Side-chain edits to a minibinder against a PIN family protein

The starting design was a helical minibinder of 94 residues, modelled with its first helix, the following loop and its fourth helix against the target, a putative PIN family toxin component of a toxin-antitoxin system from Candidatus Thiosymbion oneisti.

Target sequence, possibly a single domain: MRLVLDTNVLVSGFLSDISPPAQILNAMRDRTVTPVISSPVVAEYQAVLLRPVLRLDSSEVAEFLAALSDSALYIEPFPIDPDDFPDPSDLPFYATALAGLCPLVTGNRKHFPADGPVEILTPREAAEKLSQP

Starting binder: NIEEKLKEIYEFMLELFDDHPELLELIVDTIKELIESDDPEEVVDEFVEKAEEIVDDIDEAFDFLLAFLKLVERRTGDEKLKDIMKIVRKKQAQ

The two are predicted to dock like this:
């Protein structure tokens, strides 16, 4: 299953053992999920995961991002007018999912168009899809 | 200073999850009570009652509470928070 992951899903997965975000990260490790990424998406992952509030070791972050990049599908973002998004930090995730023809998983569903060309999933909805036969 | 650390974690969580401002505020208040309480199970029961008015999925509320507690534990090194997280996980499983 190909998914673009919002940064808040990665953070939630790091902070929990068995929550839906944690299940999605485990599915990446066992290759049930193929993360779809772009340069601006990875740049945000790195910037947020290195925030001091998380108390993550920089070598842990580097190892995670290296492993993610090794398993990921790299896609150039589809060009979208930035005026369509109230928060510019959301655009790279939506544009990457649009180009990759795959869902975007986010803890902030209301930030994204509910009836647009990209399927927007909560972490729970994505985890439920992973558990279906 | 626990208050300062809770404020920093709140602001970070709100930056990532700004769909849930009321839940994050409830979580801050709940954690303050959990730290001081002799009956943490009662504090969690009150959290559930209030959180059900804010979110449709109570497991989501528990997941946010546990994530926030994990950050507080990482920032403080307070061993009591590990015990509190076990109680919260037990209540979620019920």
């Amino acid at each position: 299953m190909r998914l673009v992951l919002d940064t808040n899903v990665l953070v939630s997965g790091f902070l929990s053992d068995i929550s839906p975000p944690a299940q999605i990260l485990n599915a990446m490790r066992d290759r049930t999920v193929t993360p779809v990424i772009s340069s601006p998406v990875v740049a945000e992952y790195q910037a947020v995961l290195l925030r001091p509030v998380l108390r993550l070791d920089s070598s842990e972050v580097a190892e995670f991002l290296a492993a993610l990049s090794d398993s990921a599908l790299y896609i150039e973002p589809f060009p979208i007018d930035p005026d369509d998004f109230p928060d510019p930090s959301d655009l790279p995730f939506y544009a990457t999912a649009l180009a990759g023809l795959c869902p975007l998983v986010t803890g902030n569903r209301k930030h994204f168009p509910a009836d647009g060309p990209v399927e927007i999933l909560t972490p729970r909805e994505a985890a439920e899809k992973l558990s279906q036969p | 200073n626990i208050e300062e650390k809770l404020k920093e974690i709140y602001e970070f969580m709100l930056e990532l999850f700004d769909d849930h401002p009321e839940l994050l505020e409830l979580i801050v208040d709940t954690i303050k009570e959990l730290i001081e309480s002799d009956d943490p199970e009662e504090v969690v029961d009150e959290f559930v009652e209030k959180a059900e008015e804010i979110v449709d999925d109570i497991d989501e509320a528990f997941d946010f509470l546990l994530a926030f507690l994990k950050l507080v534990e990482r920032r403080t090194g307070d061993e009591k928070l590990k015990d509190i997280m076990k109680i919260v996980r037990k209540k979620q499983a019920q």

The binder's first helix lay against a nonpolar target patch of Val11, Val48, Val53 and Leu54. The loop reached the target's Asn8, Asn108 and His111, while the fourth helix ran past its Arg124, Leu15 and Arg55.

All structures and outcomes were computed, with predictions rather than assays deciding each comparison. Each step edited the incumbent, the best design so far, and its edits were kept only if the variant replaced it.

Step 1. F12S, L16F and D63F changed binder Phe12, which rested on the nonpolar patch and target Arg51; Leu16, which touched target Val11 and Val48; and Asp63, beside target Ser19. The variant was predicted to be a far weaker binder than the incumbent. No reliable pose emerged, although serine presumably could not replace the ring's broad nonpolar surface.

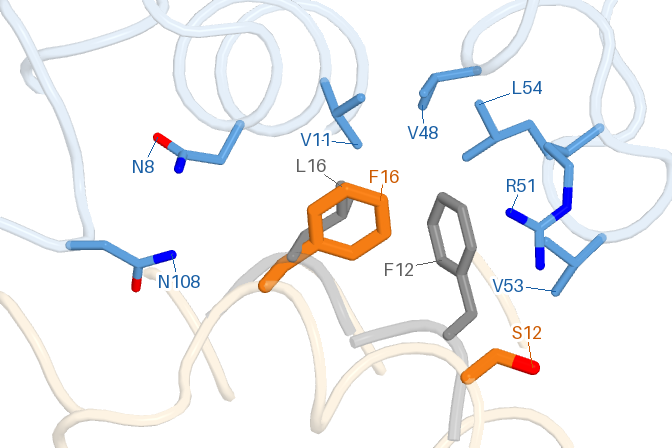
L16F and F12S, overlaid on the earlier pose near target Val11, Val48 and Val53, with old side chains gray, new ones orange and target residues blue. Dashes in these pictures mark polar contacts in a single prediction; the discussion ignores those that don't recur across predictions.

Step 2. F12V, D18Q and R75D altered binder Phe12 on the patch, Asp18, hydrogen-bonded to target His111, and Arg75, against target Val53 and the like-charged Arg55. The modelled interaction was weaker than the incumbent's. Gln18 kept the His111 bond and Asp75 formed a salt bridge with Arg55, but Val12 reached only Val53. Lost packing may have outweighed the improved charge pairing.

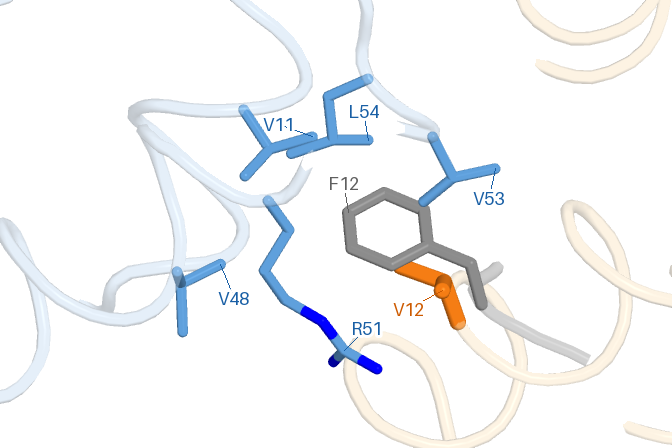
F12V beside target Val11, Val48, Arg51, Val53 and Leu54.

Step 3. I9M, F17M and K70Y replaced binder Ile9, which grazed target Val53; Phe17, against target Asn8 and Gly107; and Lys70, on target Leu15. Predicted binding fell sharply. The complex was too uncertain to show which edit mattered.

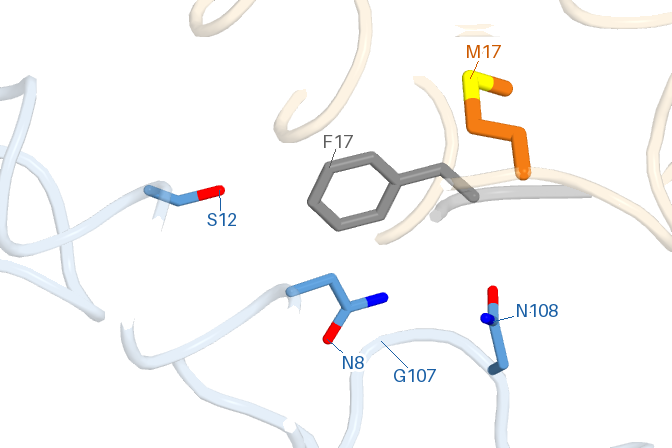
F17M near target Asn8, Ser12, Gly107 and Asn108.

Step 4. L16S, D63Y and L71W changed binder Leu16 on the patch, Asp63 by target Ser19, and Leu71, against target Leu15 and Leu54. This binder was expected to hold the target far less well than the incumbent. Its placement was unresolved; one leucine becoming small and polar, and the other bulky, could each have spoiled the fit.

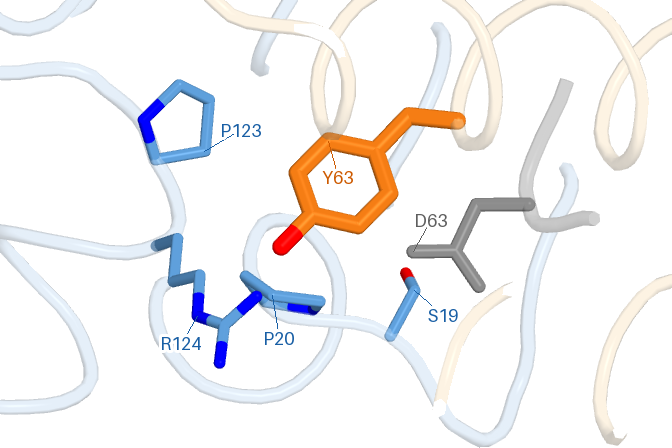
D63Y near target Ser19, Pro20 and Arg124.

Step 5. F12N, D19E and E60W altered binder Phe12 on the patch; Asp19, which touched target Asn108 and hydrogen-bonded to the backbone of Arg109 and Lys110; and Glu60, barely reaching target Arg124. The variant was computed to be much the weaker binder. It had no dependable pose, though a polar amide seemed ill suited to the patch.

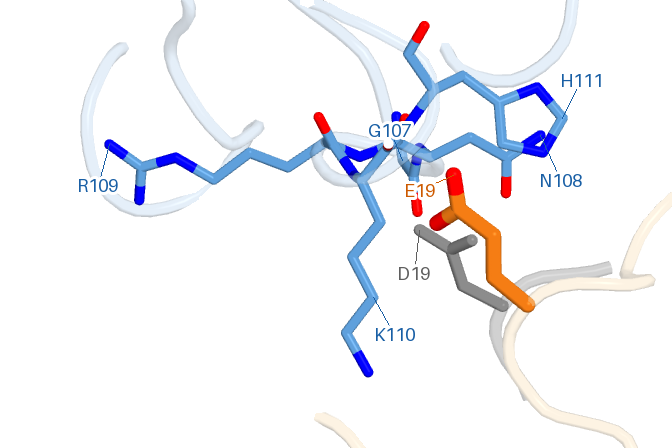
D19E, overlaid on the earlier pose, near target Asn108, Arg109 and Lys110.

Step 6. L16A, D59L and R89Y replaced binder Leu16, on target Val11 and Val48; Asp59, against target Arg124; and Arg89, skimming target Asp17. The predicted interaction was far weaker than the incumbent's. Leu59 still touched Arg124, and Tyr89 met target Ile18. Ala16 retained backbone hydrogen bonds to target Asn8 and Asn108 but lost both valines, suggesting that side-chain packing mattered there.

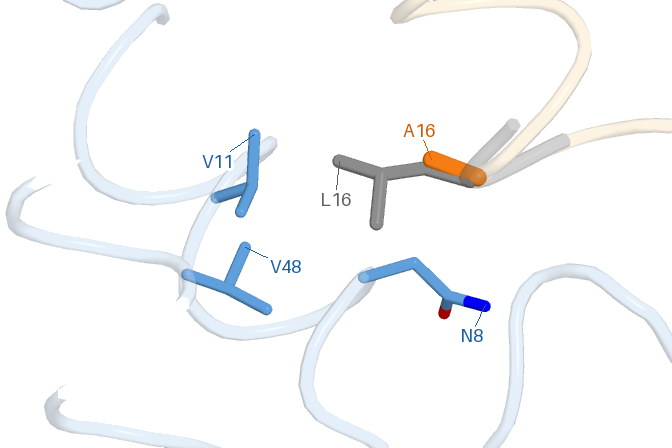
L16A beside target Asn8, Val11 and Val48.

Step 7. I9P, F12W and F17Y changed binder Ile9, at the edge of target Val53; Phe12, on the patch; and Phe17, by target Asn8 and Gly107. Modelled binding dropped steeply. No pose was trustworthy. Proline could have disrupted the first helix, so the larger rings could not be judged separately.

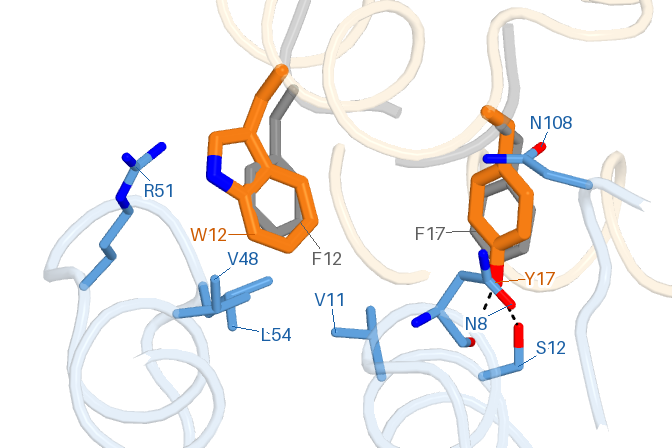
F12W and F17Y near target Asn8, Val11, Val48 and Arg51.

Step 8. D59E, D63L and K70L altered binder residues lying against target Arg124, Ser19 and Leu15, respectively. This binder was predicted to hold about as well as the incumbent, which stayed. Glu59 made no lasting contact, Leu63 met target Pro21, and Leu70 kept Leu15. These positions appeared tolerant, although opposing effects might have cancelled.

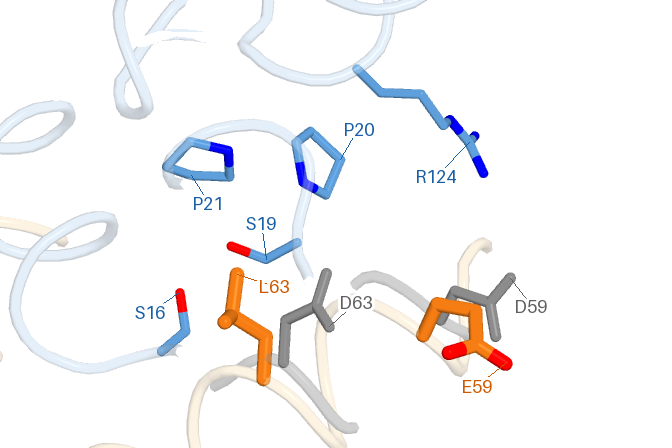
D63L and D59E near target Ser19, Pro21 and Arg124.

Step 9. F12L, L16Y and E60D replaced binder Phe12 and Leu16, which shared target Val11 and Val48, and Glu60, marginally touching target Arg124. The variant was a far weaker binder in the prediction. No convincing pose remained, so exchanging the aromatic and aliphatic side chains between positions apparently did not preserve the fit.

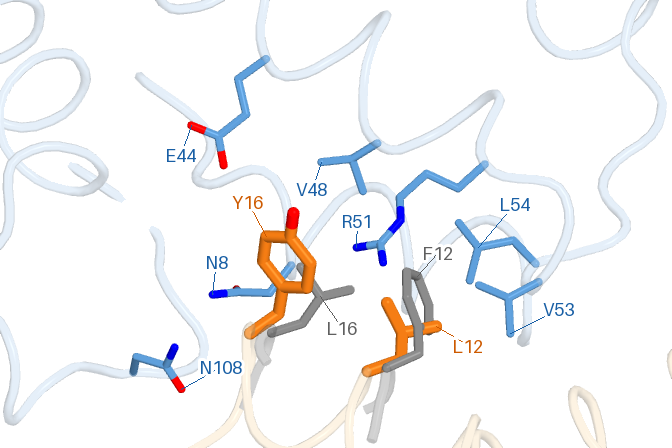
L16Y and F12L near target Asn8, Val48, Arg51 and Val53.

Step 10. F12A, F17Y and A67S changed binder Phe12 on the patch, Phe17 by target Asn8 and Gly107, and Ala67 on target Leu15. The computed interaction was much weaker than the incumbent's. Ser67 kept its contact, and Tyr17 added hydrogen bonds to target Ser12 and the Asn8 backbone. Ala12 touched only Val53, so the uncovered patch was a likely cost.

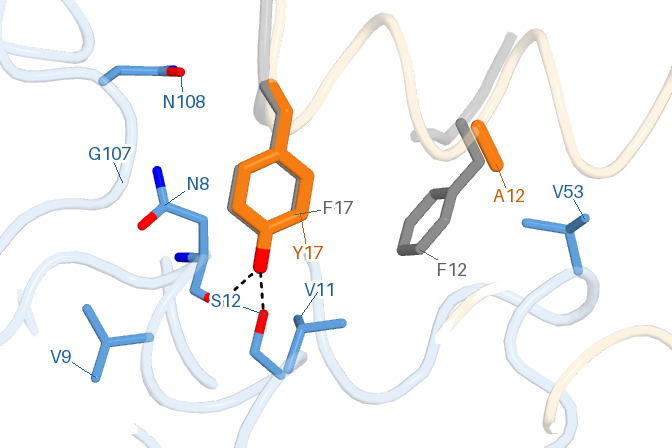
F17Y and F12A near target Asn8, Ser12, Val53 and Gly107.

Step 11. E8A, F12K and F17M altered binder Glu8, which brushed target Val53; Phe12, on the patch; and Phe17, against target Asn8 and Gly107. Binding was predicted to decline greatly. The pose was uncertain, but lysine would have brought positive charge to a nonpolar surface bordered by target Arg51.

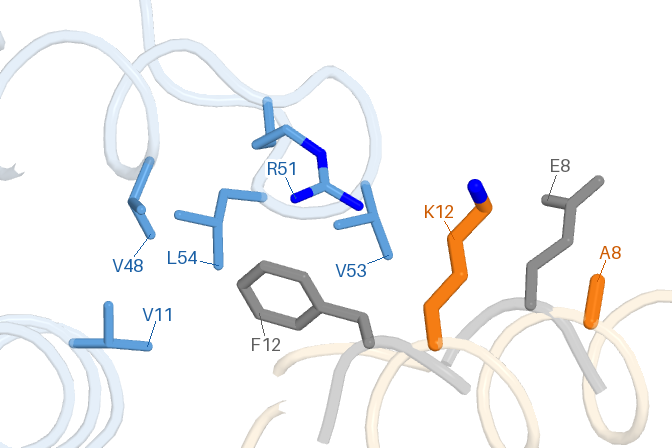
F12K and E8A, overlaid on the earlier pose, near target Val48, Arg51 and Val53.

Step 12. F12D, D18L and D59Q replaced binder Phe12 on the patch, Asp18 at target His111 and Asp59 at target Arg124. This binder was expected to attach far more weakly than the incumbent. No contacts could be assigned reliably, though burying a carboxylate among valines is generally costly.

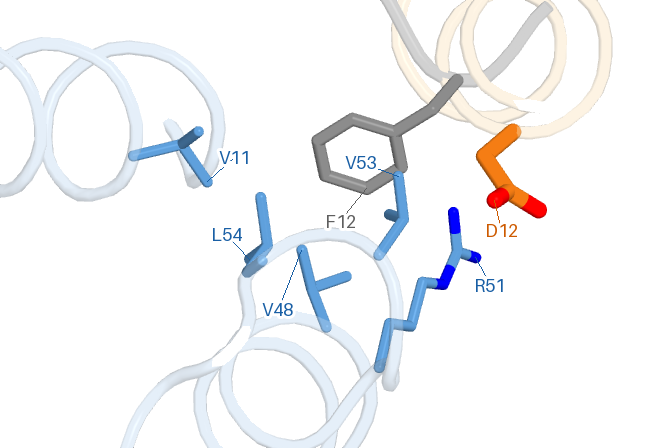
F12D beside target Val11, Val48, Arg51, Val53 and Leu54.

Step 13. D18P and R74L changed binder Asp18, hydrogen-bonded to target His111, and Arg74, against target Arg55. The variant was predicted to be the stronger binder and became the incumbent. Pro18 rested on target Asn108 and His111, and Leu74 kept the Arg55 contact. Binder His20 gained a hydrogen bond to the target's Gly107 backbone, while binder Leu16 lost target Val48. Proline may have stiffened the loop and leucine reduced charge repulsion, but neither was tested alone.

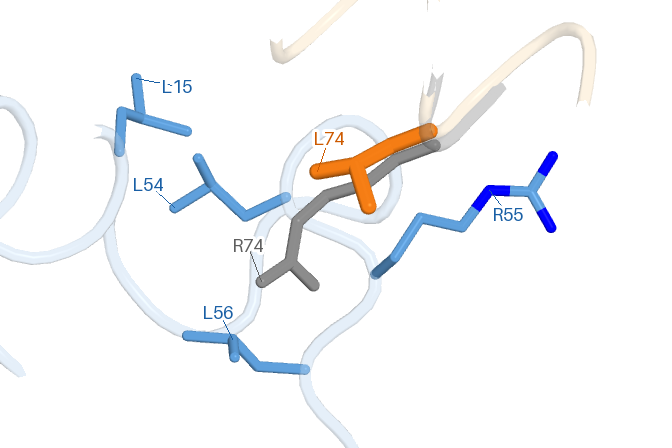
R74L near target Leu15, Leu54 and Arg55.

Step 14. E15D, F17M and L71F altered binder Glu15, salt-bridged to target Arg51; Phe17, by target Asn8 and Gly107; and Leu71, now on target Leu15, Val53 and Leu54. The modelled interaction was far weaker than the incumbent's. Asp15 and Met17 kept their partners, but Phe71 retained only Val53, and binder Leu16 lost its backbone bond to Asn8. The ring may have fitted poorly and displaced neighbouring contacts.

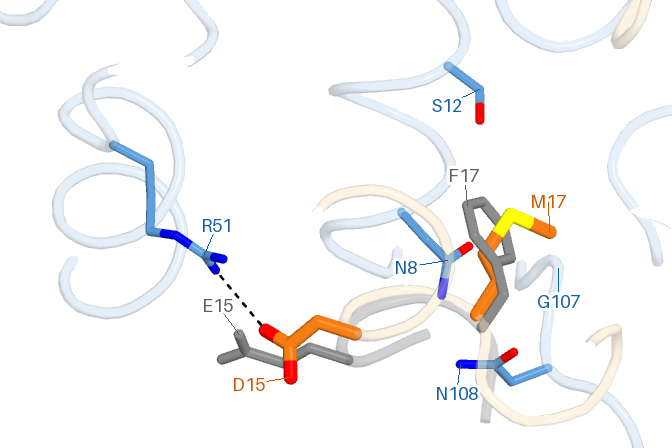
F17M and E15D near target Asn8, Arg51 and Gly107.

Step 15. E11D, R75N and L81Y replaced binder Glu11 and Leu81, neither in steady contact, and Arg75, on target Val53 and close to Arg55. Predicted binding rose, and the variant became the incumbent. Asn75 packed against both target residues and hydrogen-bonded to Arg55 and the Val53 backbone, while Asp11 and Tyr81 remained off the interface. Exchanging repulsion for hydrogen bonds was a plausible, though not isolated, cause.

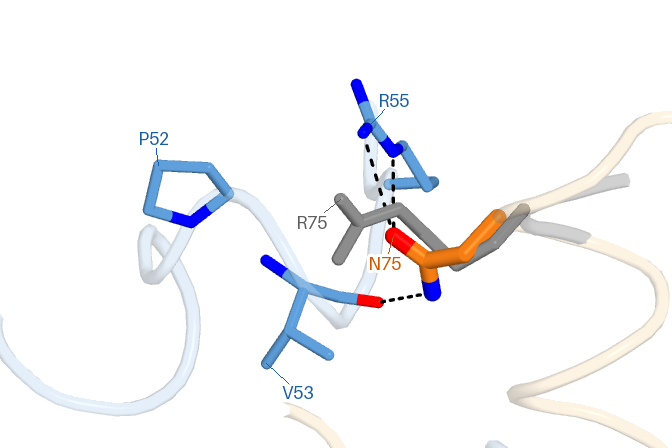
R75N beside target Pro52, Val53 and Arg55.

Step 16. P21K, L24F and R89K changed binder Pro21 and Leu24 in the second helix and Arg89 in the fifth, none then in stable contact with the target. This binder was predicted to hold better than the incumbent and replaced it. Lys89 formed a salt bridge with target Asp17, although the binder's loop lost contacts with target Asn108 and Lys110. The bridge may have helped, as might effects of Lys21 and Phe24 within the binder.

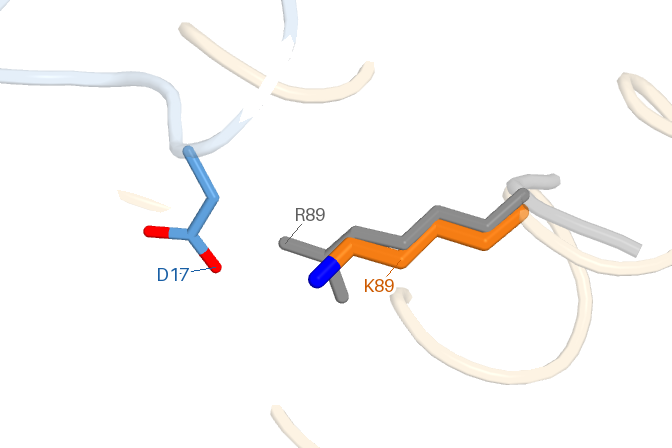
R89K beside target Asp17.

Step 17. V48A and L66V shortened binder Val48 in the third helix and Leu66 in the fourth, neither steadily touching the target. The variant was predicted to be neither stronger nor weaker, so the incumbent stayed. Both new residues remained off the interface, consistent with the small effect.

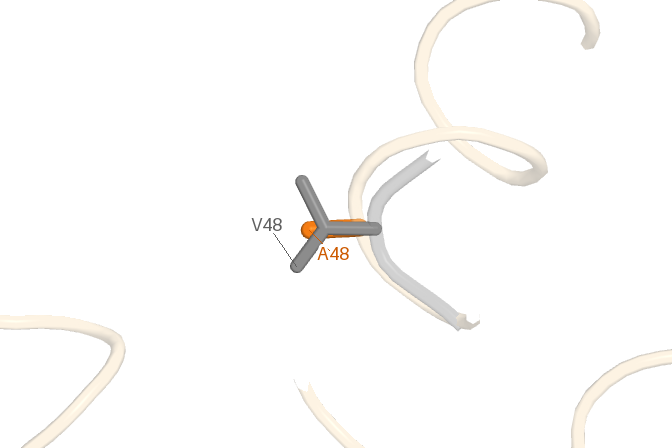
V48A in the binder, with no target residue close enough to be drawn.

Step 18. T30S, D45E and L66V altered binder Thr30, Asp45 and Leu66, all without persistent target contacts. The computed interaction roughly matched that of the incumbent, which was retained. Val66 grazed target Leu15 and binder Pro18 regained target Asn108, apparently too little to matter.

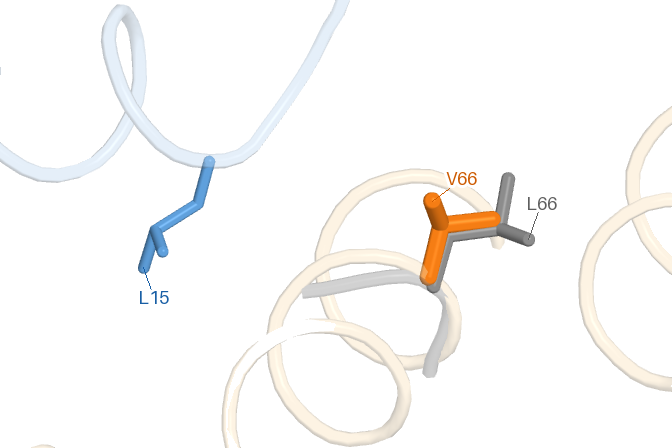
L66V near target Leu15.

The best design was therefore that of step 16, carrying E11D, D18P, P21K, L24F, R74L, R75N, L81Y and R89K. It was predicted to bind far better than the starting design, with a confidently modelled interface.

Final binder: NIEEKLKEIYDFMLELFPDHKELFELIVDTIKELIESDDPEEVVDEFVEKAEEIVDDIDEAFDFLLAFLKLVELNTGDEKYKDIMKIVKKKQAQ

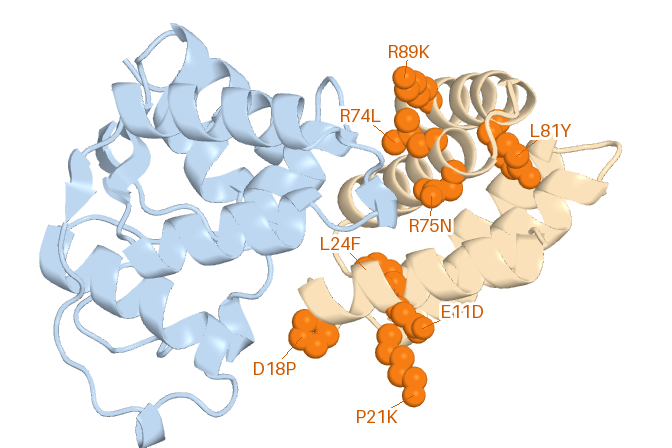
The final complex, with the target pale blue, the binder pale orange and side chains differing from the start as orange spheres.

Overall, the predictions favored a nonpolar centre: binder Phe12 across target Val11, Val48, Arg51, Val53 and Leu54; Leu16 on Val11, with its backbone bonded to Asn8 and Asn108; Phe17 against Asn8 and Gly107; and Leu71 on Leu15 and Leu54. Every variant altering one of these four binder residues fared worse, although always with other edits present. Smaller, polar or bulkier replacements there were thus best avoided, even alongside new hydrogen bonds.

Around that centre, the favored design placed binder Pro18 on target His111 and paired binder Glu15, Asp57 and Lys89 with the oppositely charged target Arg51, Arg124 and Asp17. Facing target Arg55, the predictions preferred neutral side chains to arginine, with leucine packing at binder position 74 and asparagine hydrogen-bonding at 75. Binder positions 59, 63 and 70 appeared to leave more freedom.